Designing a minibinder against the ribonuclease P protein

The target is the protein component of ribonuclease P from a Poribacteria bacterium, possibly just one domain of it. Ribonuclease P trims the 5′ ends of precursor tRNAs.

Target sequence: MKKRWEFRRAYNRGRKVWDGLYVVYVLPTPDGLATLDGASRYGLTATRKIGDAVRRNRAKRLIREALRTCEAELRPGLDVVVVARARAPHISFVEACRSLEALLQRAGVLTSSPSTGERGSTVRRAETPVGETAR

The site spans a β-sheet, its exposed edge and neighboring helices and loops, mixing nonpolar patches with many arginines and lysines. The binder has 89 residues, forming one strand and three helices.

Starting binder: QRRRRIYIYEFDFDDMEDFANRAAKRAADDDDDDIADFVDDANRNIALTREADDAIDNGGDDDAAIDILAEAFARFFSAYAYYWLFFLQ

Computed backbone of the complex, before any changes:
């Protein structure tokens, strides 16, 4: 029996956004898995269709570096999985940043959502892309 | 103020399979049924993830494959990474 390690399937309620480069899946971090400081946890992976490990590692490295450029804008308390699709190892860092930032905006991961800077110096500014109301 | 607001864990299918194999060895070495049950669940999740990954980008309806893939990786990351951190590092 799985008494000690029973987990609710809360993660099947996550928000999902994607484009031709990445799939982003977001849910609140389960209470039993929260970090001590409430920081969000990012799992970076790559589809097997990318091929060899060098290309898969480049795809993941592009995601990691893109996250570091916008780290100050990433909301806490989330589990985020980013899956690199087949095209991901073949693009520039600038393209990776543009795609990922748009996806993170649509997924509600960025604190700088479109409504934050306007009416929402308590809320959001500018319209959001497809997805959650976070920009 | 703290400089980092996120923790990053990079993985792929080889890492998931390696995790499950190492956990299985640990369960056998320690004769631990709770770890063995956890390994069985992880292996089922890996199989689903493999099937979904094979389906994605095949020119069909990506929504269903993406749903399965995202859920399976999120389950692995959210549920199994805690176990990995505790038992396999």
């Amino acid at each position: 029996m799985k008494k000690r390690w029973e987990f609710r399937r809360a993660y099947n309620r996550g928000r999902k956004v994607w484009d031709g480069l990445y799939v982003v899946y977001v849910l609140p971090t389960p209470d039993g898995l929260a970090t001590l400081d409430g920081a969000s946890r990012y799992g970076l992976t790559a589809t097997r269709k990318i091929g060899d490990a060098v290309r898969r590692n480049r795809a993941k490295r592009l995601i990691r570096e893109a996250l570091r450029t916008c780290e100050a804008e990433l909301r806490p308390g989330l589990d985020v999985v980013v899956v690199a699709r087949a095209r991901a190892p073949h693009i520039s860092f600038v393209e990776a940043c543009r795609s990922l930032e748009a996806l993170l905006q649509r997924a509600g991961v960025l604190t700088s959502s479109p409504s934050t800077g306007e009416r929402g110096s308590t809320v959001r500014r500018a319209e959001t892309p497809v997805g959650e109301t976070a920009r | 103020q703290r400089r980092r607001r996120i923790y990053i864990y990079e993985f792929d299918f080889d890492d998931m399979e390696d995790f499950a194999n190492r956990a299985a060895k640990r369960a056998a070495d320690d004769d631990d049924d709770d770890i063995a049950d956890f390994v069985d669940d992880a292996n089922r999740n890996i199989a689903l993830t493999r099937e979904a990954d094979d389906a994605i980008d095949n020119g069909g309806d990506d929504d269903a494959a993406i749903d399965i893939l995202a859920e399976a990786f999120a389950r692995f990351f959210s549920a199994y990474a805690y176990y990995w951190l505790f038992f396999l590092q």

Nothing here comes from an assay: structures and effects on binding are all model predictions. Each variant is built on and compared with the parent, the best design so far, and its edits carry forward only if it becomes the new parent. Edits always refer to binder residues.

1. Does the D63E, L69Y variant retain less affinity than the parent? No, it is predicted to retain about the same. In the binder's third helix, position 63 loses a faint contact with target Trp18, while Tyr69 rests against target Val83, which leucine only grazes. The fuller contact brings no net gain in this pairing.

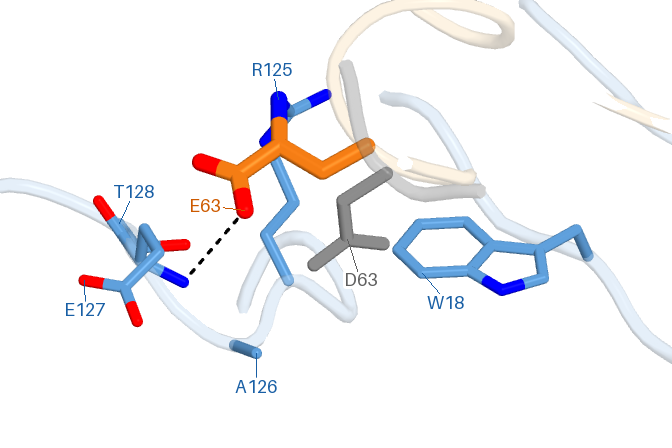
D63E, with the old side chain gray, the new one orange, and target residues, including Trp18 and Arg125, blue. Here and below, any dashes link polar atoms that lie close in one sampled model; the text counts only contacts that most of the models share.

2. Is the D12Q, R50D, D63S, S78W variant worse at binding than the parent? Yes, it is predicted to be worse. Binder Asp50 turns repulsion from target Arg48 into a salt bridge, Ser63 meets target Trp18, and Trp78 spreads over target Tyr11, Leu27, Arg41 and Asp79. However, neutral Gln12 gives up salt bridges to target Arg56 and Lys60. That loss, or tryptophan's bulk, may outweigh the gains.

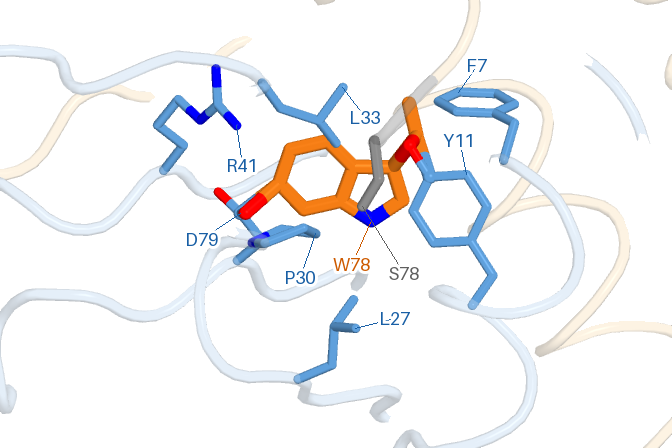
S78W among target Tyr11, Leu27, Arg41 and Asp79.

3. Does the I6Y, I8L variant weaken or strengthen the association? In the model it does neither. Both positions lie on the binder's strand and keep their partners, with Tyr6 adding target Leu67 and Leu8 adding target Tyr42 and Arg64. This surface seems to accept several hydrophobic shapes.

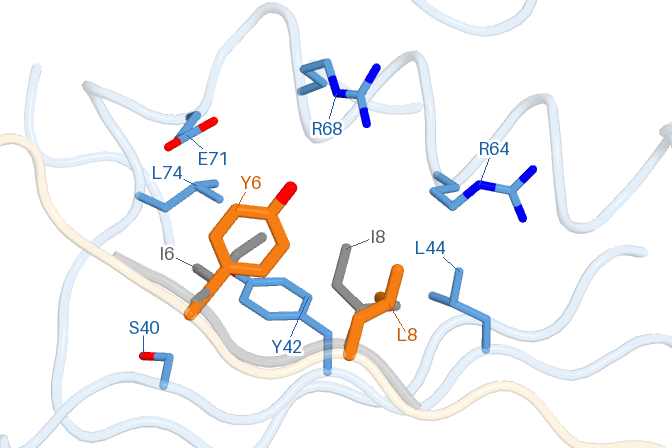
I6Y and I8L beside target Tyr42, Leu44, Arg64 and Leu74.

4. Is it correct to say that the R44K, Y83L variant outperforms the parent? No, predicted binding is on par. Binder position 44, in the second helix, has no lasting target contact either way. Leu83, in the third, loses tyrosine's hydrogen bond and packing with target Trp5, suggesting that these are dispensable.

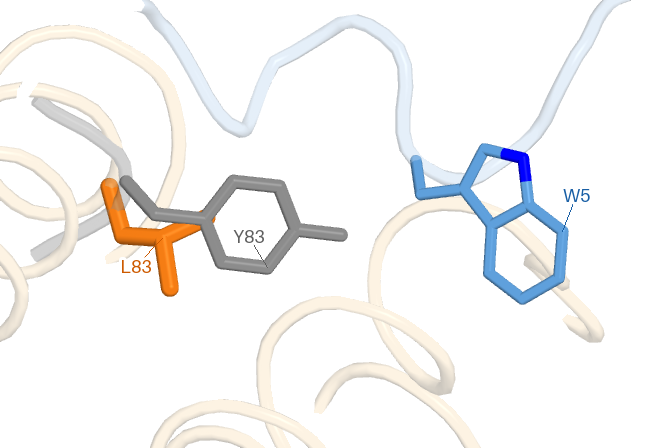
Y83L near target Trp5.

5. Does the A55V, I56V variant retain less affinity than the parent? No, computed affinity is about level. Neither valine, both in the binder's second helix, steadily touches the target. The backbone hydrogen bond from binder Ile56 to target Lys49 disappears at no evident cost.

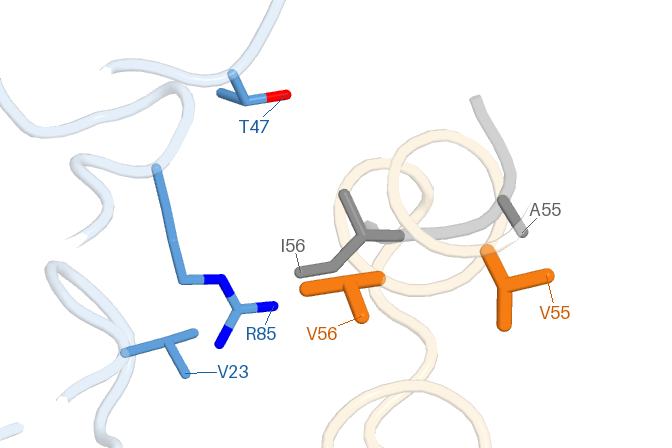
I56V and A55V with target Val23, Thr47 and Arg85.

6. Is the D34E, F77L, S78T variant worse at binding than the parent? No, the predictions are comparable. Binder position 34 loses its salt bridge to target Arg4. In the third helix, Leu77 keeps only target Val81 from phenylalanine's broad footprint on the sheet, while Thr78 picks up target Phe7. The losses may be minor or offset by the gains.

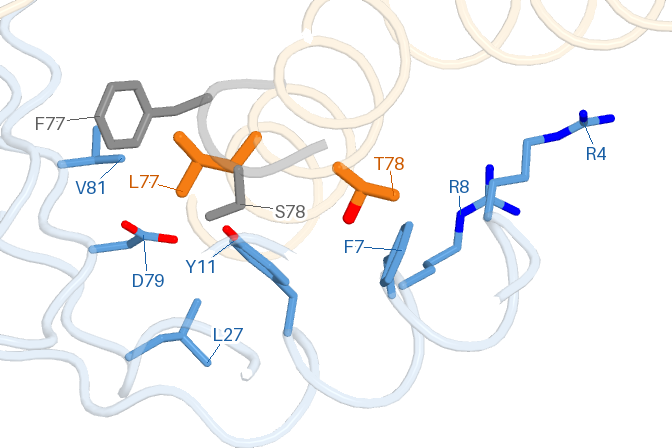
F77L and S78T near target Phe7, Tyr11, Asp79 and Val81.

7. Does the F13L, S78T, A81G, L85E variant weaken or strengthen the association? It strengthens the modelled association and becomes the parent. Binder Thr78 settles against target Leu27 and Asp79, where its extra methyl group may fill space that serine cannot. Glu85 brushes target Arg41, a complementary charge, while Gly81 makes no steady contact and Leu13 loses phenylalanine's packing against target Arg48. No single edit can take credit, and S78T also appears in the neutral variant 6.

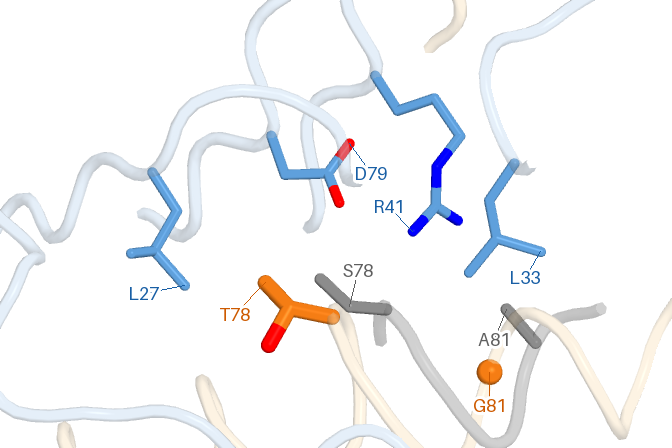
S78T and A81G with target Leu27, Leu33, Arg41 and Asp79.

8. Is it correct to say that the R5H, F38W, D67A, F77Y variant outperforms the parent? No, it is predicted to underperform. Binder His5 loosens contact with target Glu71, Trp38 leaves target Phe7, and Ala67 cannot form aspartate's salt bridge to target Lys16. Tyr77 keeps its ring on the sheet and hydrogen-bonds to the backbone of target Tyr42. The scattered losses may add up, or burying a hydroxyl may cost more than its bond repays.

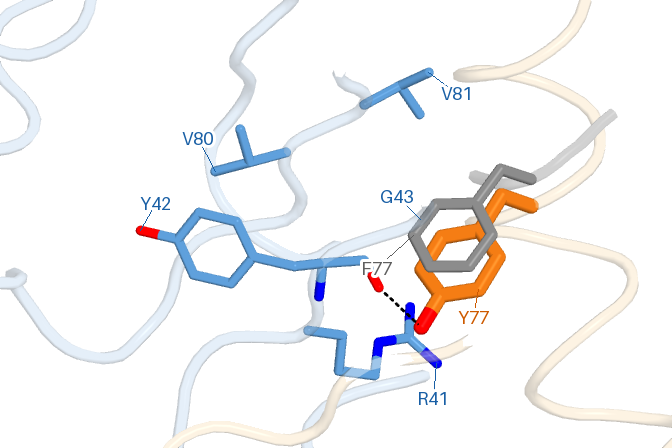
F77Y against target Arg41, Tyr42, Gly43 and Val81.

9. Does the I66W, D67N, Y82N variant retain less affinity than the parent? No, it is expected to retain about as much. Along the binder's third helix, Trp66 exchanges target Val23 for Val83 and keeps Arg85. Asn67 still touches target Lys16 but has no salt bridge, and Asn82 loses tyrosine's packing and hydrogen bonds with target Arg41 and Asp79. Opposing effects could be cancelling.

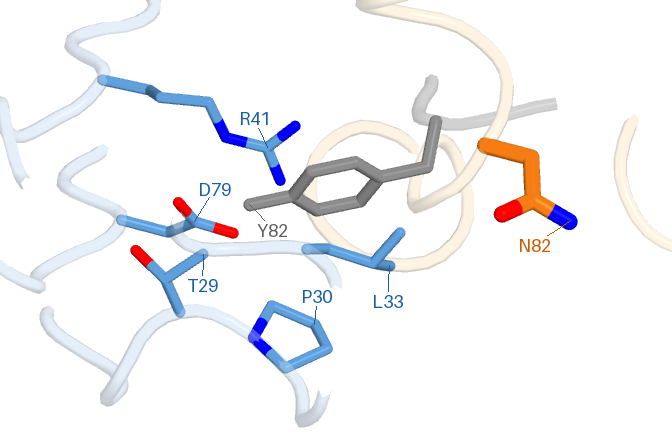
Y82N near target Pro30, Leu33, Arg41 and Asp79.

10. Is the R2E, F38Y variant worse at binding than the parent? No, they are comparable in the model. Reversing the charge at binder position 2 removes a salt bridge to target Glu71, and Tyr38 leaves target Phe7 to skim Arg4. Neither lost contact appears essential.

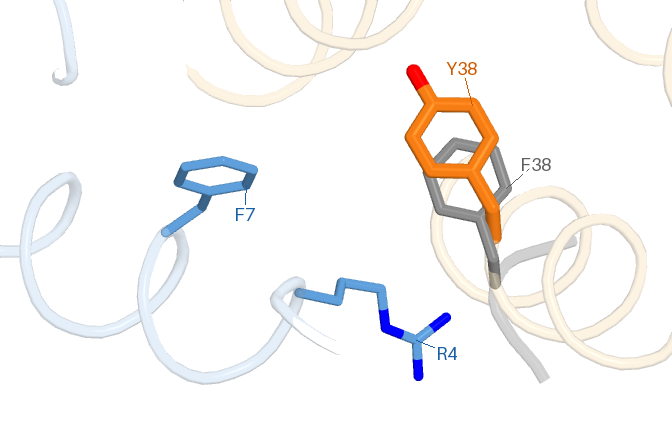
F38Y beside target Arg4 and Phe7.

11. Does the Y9Q, F38V, E71Y variant weaken or strengthen the association? It greatly weakens the predicted association. Binder Gln9 preserves the strand's backbone bonds to target Tyr42 and Leu44 but lacks the ring that lies against target Arg41, and binder Tyr82 also loses that arginine. Val38 drops target Phe7, while Tyr71 moves from target Tyr25 to Tyr11. Uncovering the arginine is one plausible cause, though the edits are not tested separately.

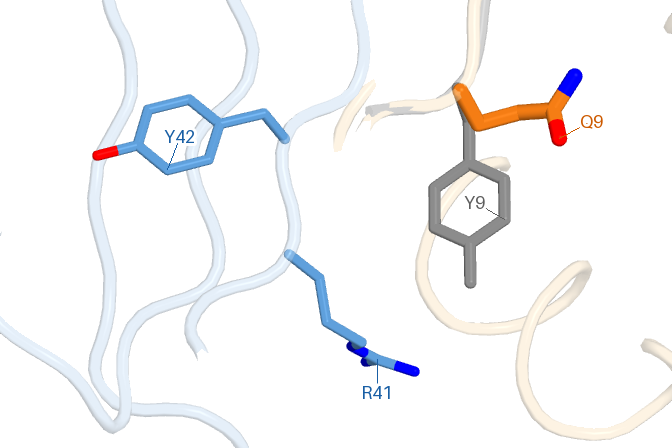
Y9Q alongside target Arg41 and Tyr42.

12. Is it correct to say that the R4Q, R5L, I66L, A70S variant outperforms the parent? No, computed performance is on par. Gln4 and Leu5, in the binder's opening loop, only graze the target. In the third helix, Leu66 keeps target Arg85 but loses Val23, which binder Ser70 touches just as alanine does. These positions seem fairly tolerant.

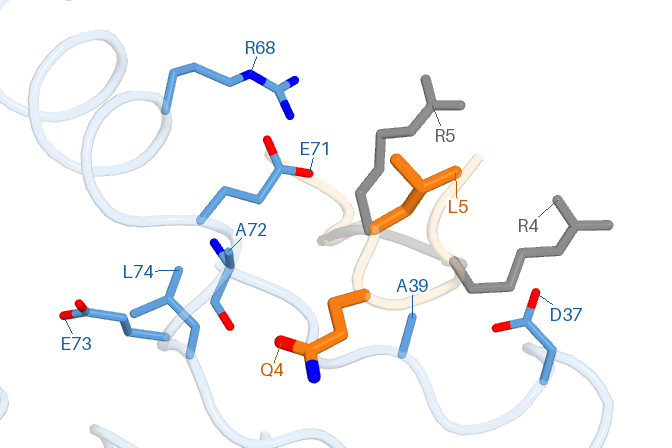
R5L and R4Q near target Ala39, Arg68 and Glu71.

13. Does the D32A, F87L variant retain less affinity than the parent? Yes, it is predicted to retain less. Neither binder position has a lasting target contact before or after, so direct contacts do not explain the decline. Elsewhere, binder Asp61 and Asp63 lose salt bridges to target Arg85, which may reflect an indirect effect.

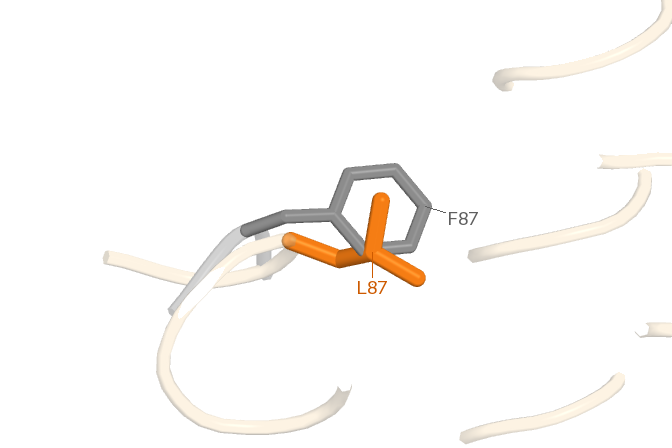
F87L, with the old binder laid onto the new pose and no target residue close enough to draw.

14. Is the D37E, I66W variant worse at binding than the parent? No, it is predicted to be better, and it becomes the parent. Binder Trp66 keeps isoleucine's contacts with target Val23 and Arg85 and extends to Thr47 and Val83, while binder position 37 stays off the interface. The broad indole ring is the likelier contributor, although it is not isolated here, and in variant 9 it covers less surface with no net gain.

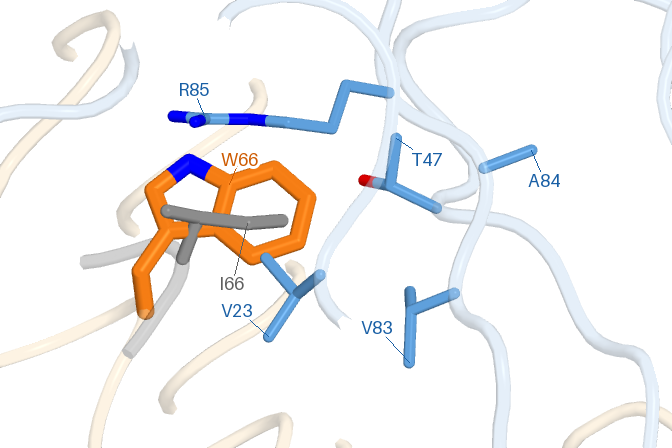
I66W among target Val23, Thr47, Val83 and Arg85.

15. Does the R3P, F38L, D41E variant weaken or strengthen the association? It weakens it in the model. The binder's Phe38 and Asp41, in the second helix, both lean on target Trp5 in this parent, and neither replacement does. Pro3 makes only a glancing contact with target Glu71. The binder's pose also shifts, so the cause may extend beyond those local losses.

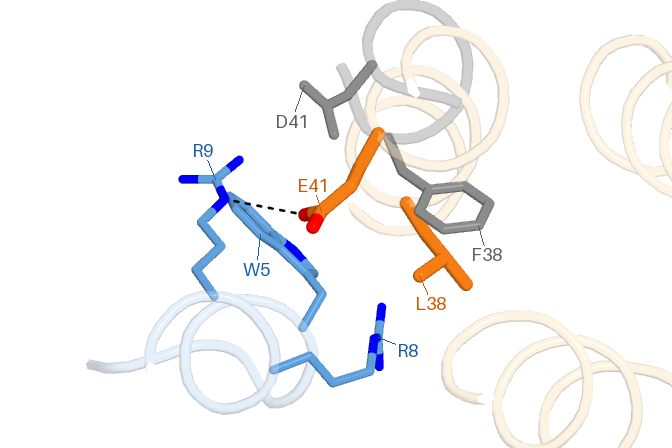
D41E and F38L near target Trp5, Arg8 and Arg9.

16. Is it correct to say that the L69Y, A70V, E71Q variant outperforms the parent? Yes, it is predicted to, and it becomes the parent. These third-helix positions previously touch the target lightly or not at all. Now Tyr69 lies against target Thr45, Thr47 and Val83, Val70 against target Lys16, Val23 and Tyr25, and Gln71 against target Tyr25. Fuller packing between helix and sheet probably explains the joint gain, though L69Y brings none alongside D63E in variant 1.

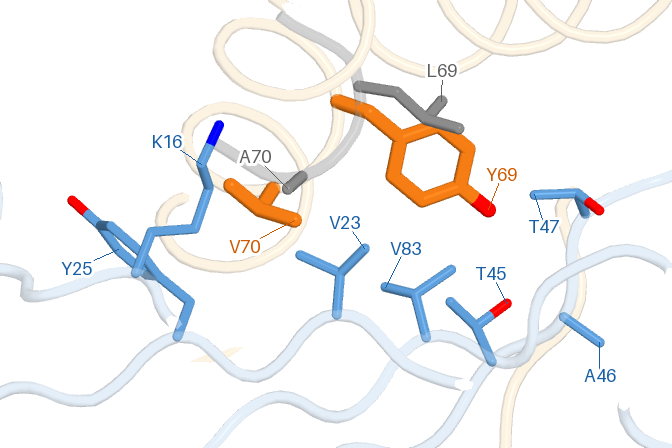
A70V and L69Y against target Lys16, Val23, Tyr25, Thr45, Thr47 and Val83.

17. Does the D53N, F73Y, F77Y variant retain less affinity than the parent? Yes, its computed affinity is lower. Binder Asn53 stays against target Arg48 but forfeits the salt bridge. Tyr73 adds a hydrogen bond to the backbone of target Leu44, and Tyr77 to those of target Arg41 and Val80. Hydroxyls must shed water to enter an interface, and the new bonds may not repay that cost and the lost charge pair.

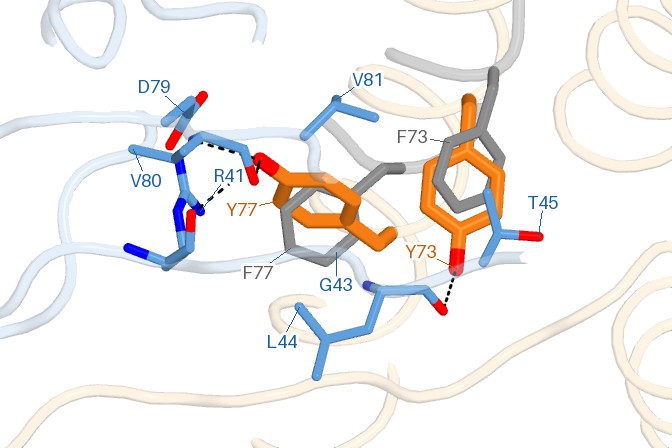
F77Y and F73Y over target Arg41, Gly43, Leu44, Val80 and Val81.

18. Is the E37I, D61A, Y82F variant worse at binding than the parent? Yes, it is predicted to be far worse. Ala61, in a binder loop, loses aspartate's packing and salt bridge with target Arg85. Binder position 37 remains off the interface, and Phe82 keeps tyrosine's contact with target Leu33. The lost salt bridge is thus the leading suspect, although binder Tyr69 and Val70 also lose some packing.

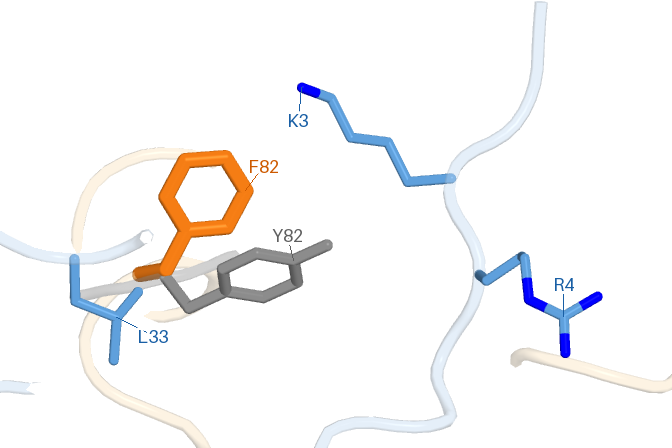
Y82F with target Lys3, Arg4 and Leu33.

19. Does the I6V, F77L variant weaken or strengthen the association? It is predicted to do neither. Binder Val6 retains packing against target Tyr42, Glu71 and Leu74. Leu77 covers less sheet than phenylalanine but still meets target Gly43, and its backbone hydrogen-bonds to target Arg41. As in variant 6, a smaller nonpolar side chain seems sufficient here.

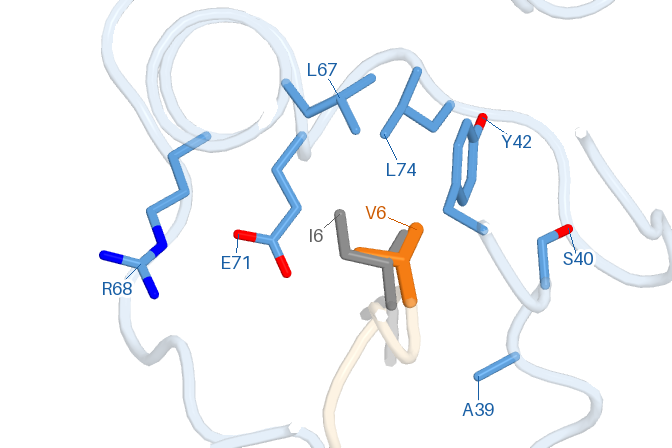
I6V beside target Tyr42, Glu71 and Leu74.

The best design overall is variant 16, predicted to bind far better than the start, with a confidently modelled interface. It carries F13L, D37E, I66W, L69Y, A70V, E71Q, S78T, A81G and L85E.

Final binder: QRRRRIYIYEFDLDDMEDFANRAAKRAADDDDDDIAEFVDDANRNIALTREADDAIDNGGDDDAAWDIYVQAFARFFTAYGYYWEFFLQ

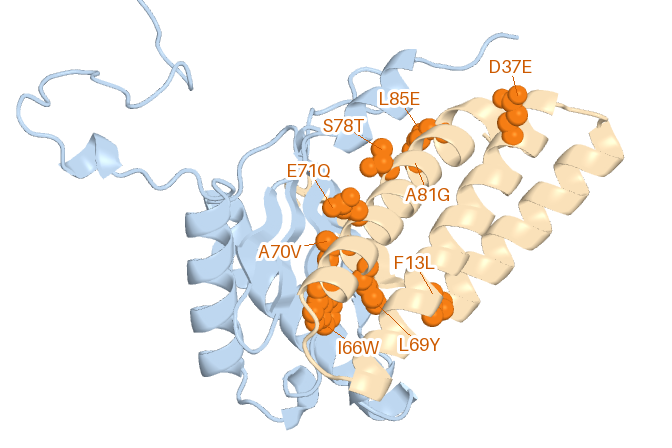
The final complex, with the target pale blue, the binder pale orange and side chains that differ from the start as orange spheres.

The predictions favor a binder that pairs a strand with the target's sheet edge, along Ser40, Tyr42 and Leu44, and lays a helix across the sheet's face. On the binder's strand, they accept varied hydrophobic residues at positions 6 and 8 and support keeping Tyr9. On its third helix, they favor large aromatics at 66 and 69, valine at 70, glutamine at 71, phenylalanine at 73, phenylalanine or leucine at 77, and compact threonine at 78. Around this core, they favor acidic binder residues facing target bases: Glu10 near Arg64, Asp53 near Arg48 and especially Asp61 near Arg85.

Changes to avoid, because they accompany weaker predicted binding, include tyrosine at binder positions 71, 73 or 77, tryptophan at 78, removal of the charge at 12, 53 or 61, and valine, leucine or tryptophan in place of Phe38. Since every variant combines edits, each of these preferences remains an inference.